The target was a glutaredoxin family protein from an unclassified Caballeronia, possibly one domain of it: MSQSPGAPFILYGRAWCHLCEDMRAELEPIAEQFGRAILWIDIDEDPALEARYDERVPVLMLAGVELCQYRLDANAVRAALDQG

The starting binder was a nanobody: QVQLQESGGGLVAAGGSLRLSCAASGNTAAIVAVGWYRQAPGKERELVASILDDGVTNYADSVKGRFTISRDNAKNTVYLAMASLKPEDTAVYYCAAAVPYRDGSYRGREEEYNYWGQGTQVTVSS

Backbone model:
């Protein structure tokens, strides 16, 4: 395969957040199956991110589209991956 | 592979304005952040402004209120509008993109940006 990598999952979260840890753990096997990287962003390290995402984390994005928040929506994730 | 091409640099008087453009091509869907960096002679390269895929922006303290980063998704182009320019803003300005190939974190550090344009010179005369 000479293709460039697909868009990564972007997971906005914070330290000491069990929902964030749970979402990441549930996402990992799906992301591995489809060859997609997971990029973790700690919203507390950036005031602009904190302003946008405070009280919303975890938030999962793919290619600029929010797929789910708080808990992984595996159906939404798989549907987004099927569209390419 | 992502290719970045800057334009819009030049010579401008202090107090003036310029708008830099960064046109992206190739695998642009994989870009998670675009940043403008600058390097003045004898200084380390520094982040000026960045914009994440979700639209969140960040600015260096030295440019807040004077510079604006923006994105036109239809054109795959990121802009840096620079106003109230000072001689201290003289530098080569680089567009950079972060494209992760592996699991990891994004913290806005320079080493996370793996694609770079050639740079465009901005010179602000007093």
């Amino acid at each position: 395969m000479s293709q460039s990598p697909g868009a990564p999952f972007i997971l906005y979260g914070r330290a000491w957040c069990h929902l964030c840890e749970d979402m990441r753990a549930e996402l990992e096997p799906i992301a591995e199956q489809f060859g997609r990287a997971i990029l973790w962003i700690d919203i507390d390290e950036d005031p602009a991110l904190e302003a946008r995402y405070d009280e919303r984390v975890p938030v999962l994005m793919l290619a600029g589209v929010e797929l789910c928040q708080y808990r992984l929506d595996a159906n939404a994730v798989r549907a987004a991956l099927d569209q390419g | 592979q992502v290719q970045l091409q800057e334009s819009g640099g030049g010579l401008v008087a202090a107090g003036g304005s310029l708008r830099l453009s960064c046109a992206a091509s190739g695998n642009t869907a994989a870009i998670v952040a675009v940043g403008w960096y600058r390097q003045a002679p004898g200084k380390e390269r520094e982040l000026v402004a960045s914009i994440l895929d979700d639209g969140v922006t960040n600015y260096a303290d030295s440019v807040k209120g004077r510079f604006t980063i923006s994105r036109d998704n239809a054109k795959n182009t990121v802009y840096l509008a620079m106003a109230s320019l000072k001689p201290e803003d003289t530098a080569v300005y680089y567009c950079a993109a972060a494209v992760p190939y592996r699991d990891g974190s994004y913290r806005g550090r320079e080493e996370e940006y793996n694609y770079w344009g050639q740079g465009t010179q901005v010179t602000v005369s007093s």

The site spanned the target's N-terminal loop (S4 to P8), strands carrying I10, Y12 and I38 to I41, and a largely helical stretch from E45 to Y53. The nanobody's CDR1 lay by the N-terminal loop, CDR2 met the helix and Y12, and CDR3 paired with the strand around W40. Numbering is sequential along each chain and follows no antibody scheme.

Every structure and binding outcome here was predicted by computer, and none was measured. In each round, a script applied edits to the best design so far.

## Round 1: positions 27, 52 and 105

With N27→V + L52→W + S105→L, predicted binding was far weaker, so the starting design stayed. Binder N27 had hydrogen-bonded to the backbone of target P5, L52 had rested against target L49, and S105 had only grazed the strand. The variant could not be placed reliably. Valine cannot make a side-chain hydrogen bond, and tryptophan may have crowded the helix.

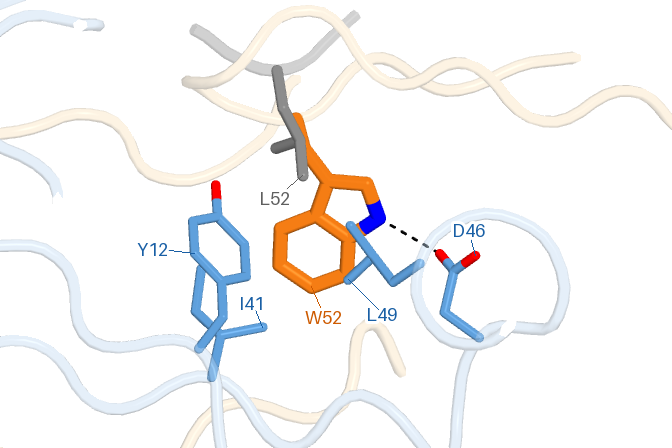
L52→W beside target Y12, I41, D46 and L49, with the old side chain gray, the new one orange and target residues blue. Here and below, any dashes link polar atoms that lie close in one sampled model; the text goes by what most predictions agree on, which may be fewer bonds.

## Round 2: positions 101, 105 and 107

Y101→R + S105→N + R107→I came out far behind in the prediction and was dropped. Binder Y101 had leaned on target P5, while R107 had formed a salt bridge with target E45. No dependable complex emerged, but losing that charge pair to an uncharged isoleucine was one plausible cost.

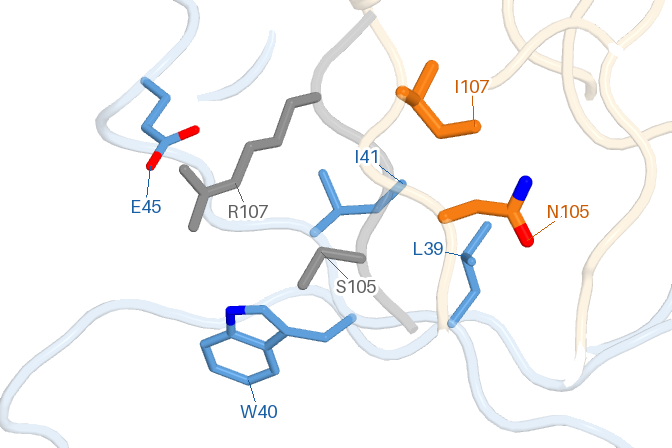
R107→I and S105→N, overlaid on the earlier pose, with target L39, W40, I41 and E45.

## Round 3: positions 102 and 103

The modelled interface deteriorated sharply with R102→V + D103→Y, and neither edit was kept. Binder R102 had only brushed target A37, whereas D103 had hydrogen-bonded to the backbone of target I38. A bulky tyrosine may have fitted poorly so near the strand, though the variant's placement was too uncertain to tell.

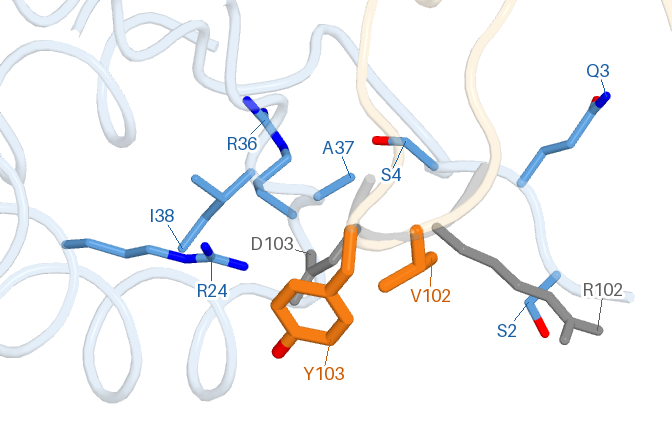
D103→Y and R102→V with target residues including R36, A37 and I38.

## Round 4: positions 100 and 103

P100→V + D103→S was predicted to bind better and became the best design so far. Valine preserved proline's hydrophobic contacts with target P8 and L39. Serine kept the hydrogen bond to the backbone of target I38 and also nestled against that residue. A small, neutral hydroxyl may suit this strand better than a carboxylate, or removing proline may have relaxed CDR3. The round could not separate the two.

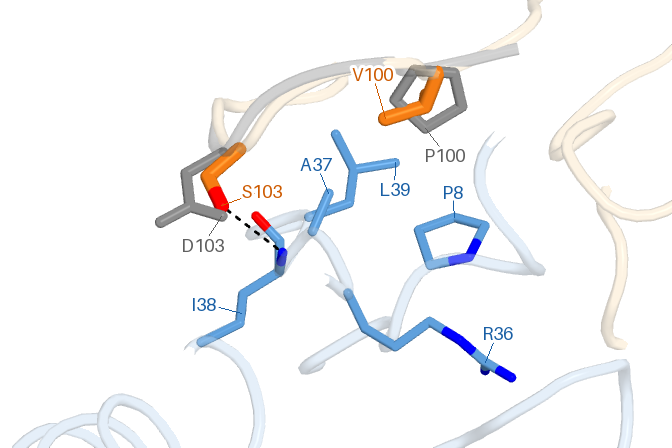
P100→V and D103→S with target P8 and R36 to L39.

## Round 5: positions 31, 56 and 103

The predicted effect of I31→L + V56→P + S103→V was strongly negative, and the edits were discarded. Binder I31 had made no consistent contact, but V56 had sat against target A48, L49 and R52. With no trustworthy pose, the causes remained guesses: proline might have distorted CDR2, and valine lacked the hydroxyl that S103 had offered target I38.

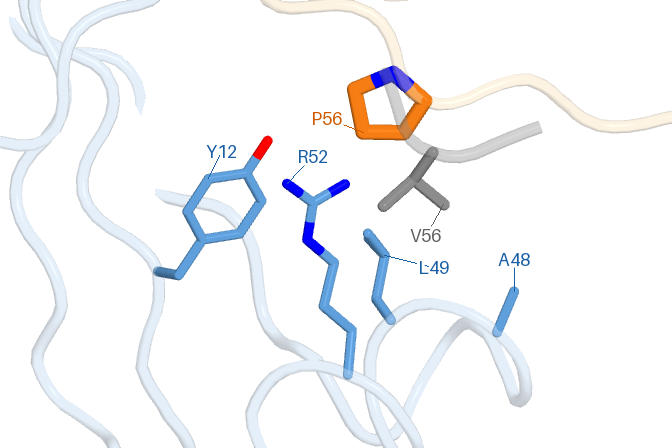
V56→P with target Y12, A48, L49 and R52.

## Round 6: positions 29, 58 and 103

A29→S + N58→D + S103→E gave much weaker predicted binding and was set aside. Binder A29 had skimmed target A7 and P8, and N58 had hydrogen-bonded to target D46. The new contacts could not be resolved. Aspartate may have repelled the equally negative D46, while glutamate may have been too long for serine's place by target I38.

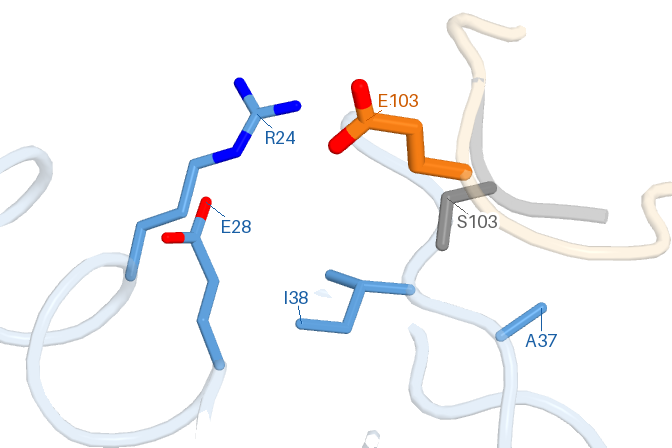
S103→E with target R24, E28, A37 and I38.

## Round 7: positions 32, 101 and 106

V32→T + Y101→F + Y106→T fell well behind the round 4 design in the prediction. Binder V32 had occupied a hydrophobic patch of target P8, I10 and L39, Y101 had touched target P5, and Y106 had covered target L39 and I41. The variant found no convincing position. Threonine may have been too polar at 32 and too small at 106.

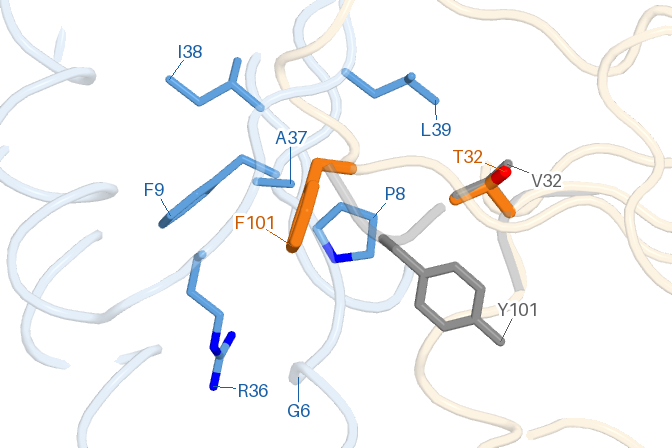
V32→T and Y101→F, overlaid on the earlier pose, with target residues including G6, P8 and L39.

## Round 8: positions 30, 103 and 106

After A30→K + S103→A + Y106→R, the nanobody was predicted to bind far worse, and nothing was carried forward. Binder A30 had lightly touched target P5 and P8, while S103 and Y106 had held the strand. Although no reliable pose showed the consequences, alanine removed a hydroxyl, and arginine would have brought charge to the hydrophobic target residues L39 and I41.

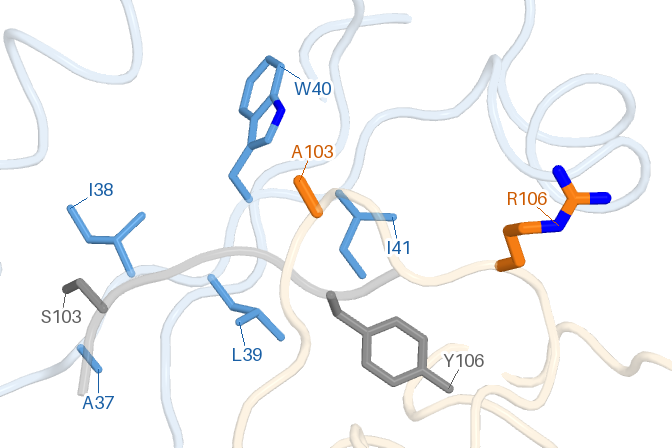
S103→A and Y106→R, overlaid on the earlier pose, with target A37 to I41.

## Round 9: positions 53, 103 and 106

D53→S + S103→K + Y106→K had a large negative predicted effect and was rejected. Binder D53 had hydrogen-bonded to the backbone of target G64, which the shorter serine might not reach. Long, charged lysines also seemed poor substitutes for a compact serine and an aromatic ring along the strand. The modelled complex was too uncertain to confirm either idea.

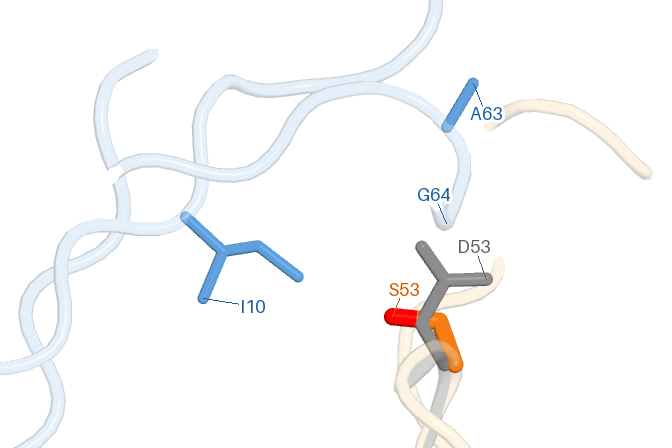
D53→S, overlaid on the earlier pose, with target I10, A63 and G64.

## Round 10: positions 101 and 104

With Y101→M + G104→F, the modelled interface deteriorated greatly, leaving the round 4 design in place. Methionine lost tyrosine's contact with target P5. Phenylalanine retained glycine's backbone hydrogen bonds to target I38 and W40 and added packing against L39. An extra contact was therefore no guarantee of progress: the loss at P5, or strain from replacing a flexible glycine, may have outweighed it.

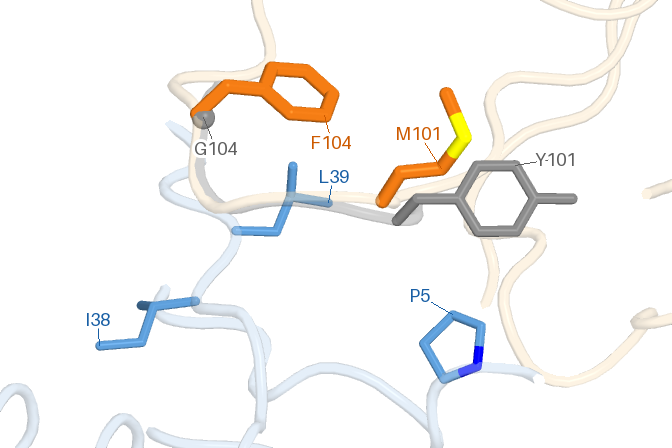
G104→F and Y101→M with target P5, I38 and L39.

## Round 11: positions 29 and 58

Predicted binding was much weaker for A29→I + N58→Y, so both edits were dropped. Each added bulk, one where alanine had skirted target A7 and P8, the other where asparagine had bonded to target D46. Crowding or loss of that bond could have been responsible, but the variant had no clear placement to inspect.

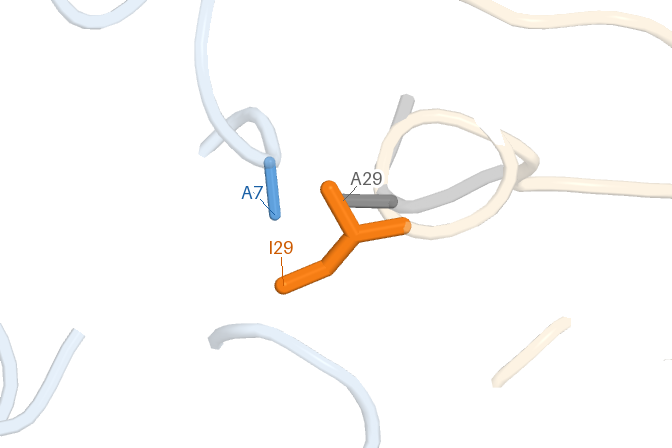
A29→I, overlaid on the earlier pose, with target A7.

## Round 12: positions 32, 56 and 103

V32→F + V56→I + S103→I came out far behind in the prediction and went no further. The binder's valines had fitted against the target's P8 patch and helix, and serine had bonded to target I38. No credible pose remained. All the replacements were larger and hydrophobic, suggesting that at least one spot lacked room or that the hydroxyl was missed.

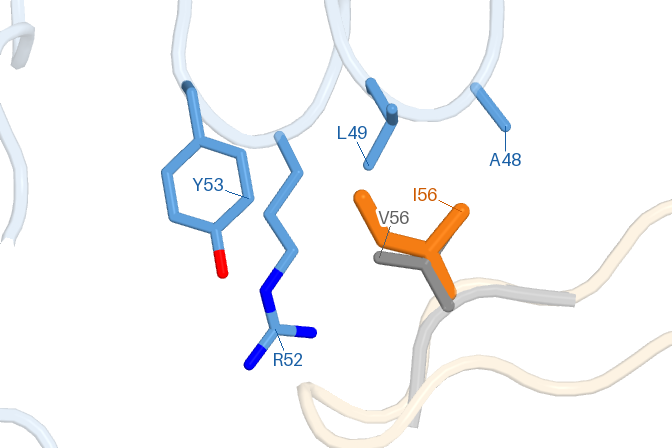
V56→I, overlaid on the earlier pose, with target A48, L49, R52 and Y53.

## Round 13: positions 52 and 54

L52→M + D54→N was predicted to bind much worse and was not retained. Binder L52 had contacted target L49, while D54 had hydrogen-bonded to target Y12 and Y53 and, through its backbone, R52. Both edits were conservative, yet the nanobody could no longer be positioned with confidence. The contacts did not explain so large a change.

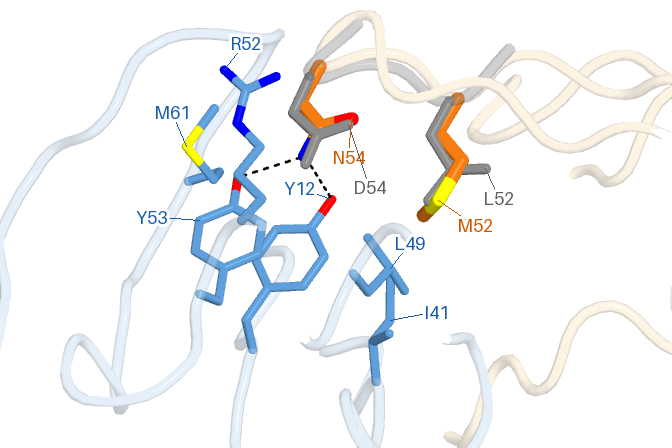
D54→N and L52→M with target residues including Y12, L49, R52 and Y53.

## Round 14: positions 52, 58 and 103

For L52→F + N58→R + S103→R, the predicted effect was heavily negative, and the round 4 design stood. The old residues had met target L49, D46 and I38, respectively. Arginine at 58 could in principle have paired with D46, but no reliable arrangement appeared. The larger side chains may simply not have fitted.

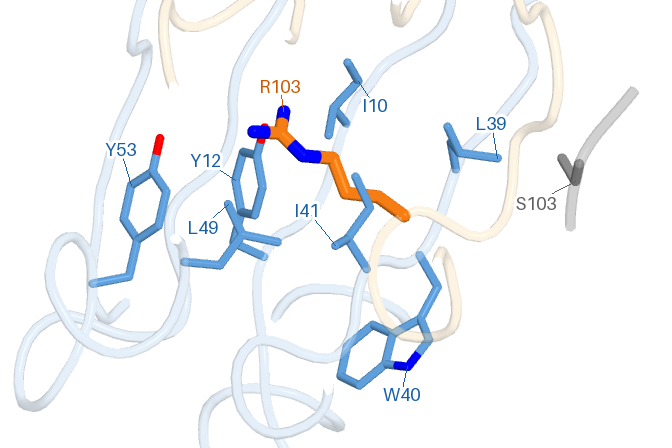
S103→R, overlaid on the earlier pose, with target residues including L39, W40 and I41.

## Round 15: positions 27, 30 and 54

With N27→S + A30→E + D54→S, the modelled interface improved, giving a new best design so far. Binder S27 hydrogen-bonded to target S4, replacing asparagine's bond to the P5 backbone. E30 lay against target P5 and G6 and bonded to the G6 backbone, where alanine had made only glancing contact with the loop.

Binder S54 kept the hydrogen bond and packing with target Y12 but gave up the bonds to Y53 and R52. Elsewhere, binder A29 gained contact with target G6, and binder D53 with target I10. A fuller hold on the N-terminal loop may have helped, though no edit was tested alone.

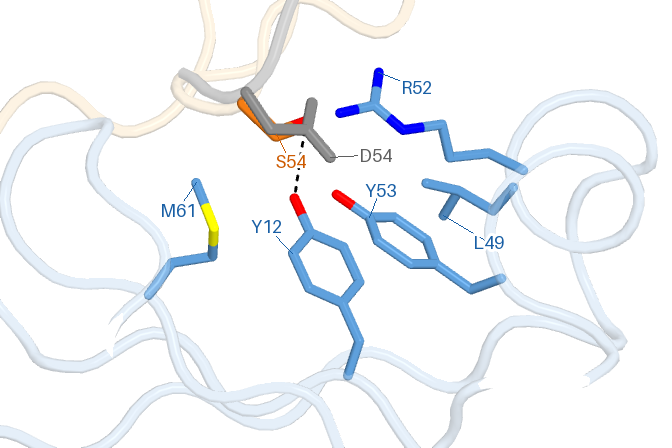
D54→S with target Y12, L49, R52, Y53 and M61.

## Round 16: positions 52 and 104

L52→V + G104→E made predicted binding far weaker than for the round 15 design and was discarded. Binder L52 had reached target L49, and G104 had paired with the backbone of target I38 and W40. The new geometry was uncertain. Valine may have fallen short of L49, while glutamate may have strained the pairing or put charge beside target L39.

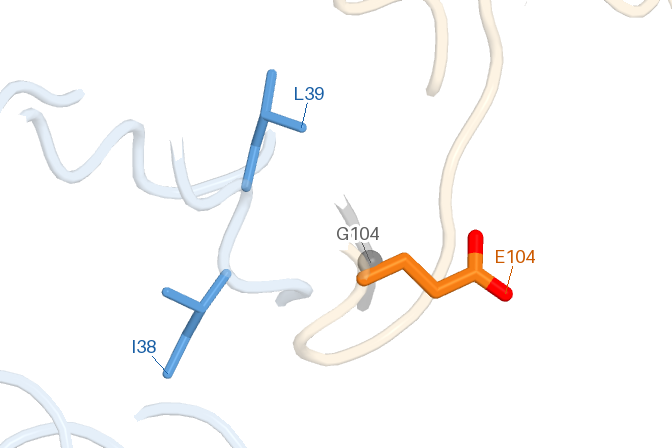
G104→E with target I38 and L39.

## What this target wants

The best design overall came from round 15: QVQLQESGGGLVAAGGSLRLSCAASGSTAEIVAVGWYRQAPGKERELVASILDSGVTNYADSVKGRFTISRDNAKNTVYLAMASLKPEDTAVYYCAAAVVYRSGSYRGREEEYNYWGQGTQVTVSS

It carried N27→S + A30→E + D54→S + P100→V + D103→S, had a confidently modelled interface and was predicted to bind far better than the start.

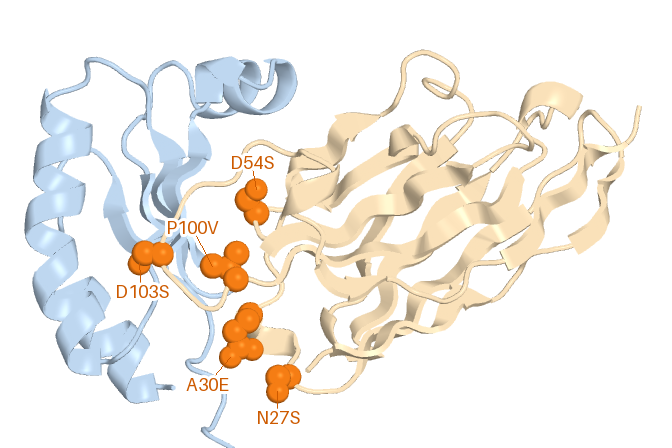
The final complex, with the target pale blue, the binder pale orange and side chains changed from the start as orange spheres.

The predictions favored a CDR3 that followed the target's I38 to I41 strand, with a small hydroxyl at binder position 103, glycine at 104 and an aromatic tyrosine at 106. On either side, binder Y101 met target P5 and binder R107 paired with target E45.

They also favored modest hydrophobic side chains: valines at 32 and 100 against target P8 and L39, and binder L52 and V56 against target L49. Polar binder residues completed the fit, with S27 and E30 at the target's N-terminal loop, and D53, S54 and N58 bonding to target G64, Y12 and D46, respectively.

The predictions argued against bulk at 103 or 104, losing the ring at 101 or 106, and replacing binder V32, L52, V56 or N58. Because edits always came in groups, these warnings apply most firmly to the combinations tried. Overall, the favored designs preserved the strand pairing and close hydrophobic fit while adjusting the contacts around them.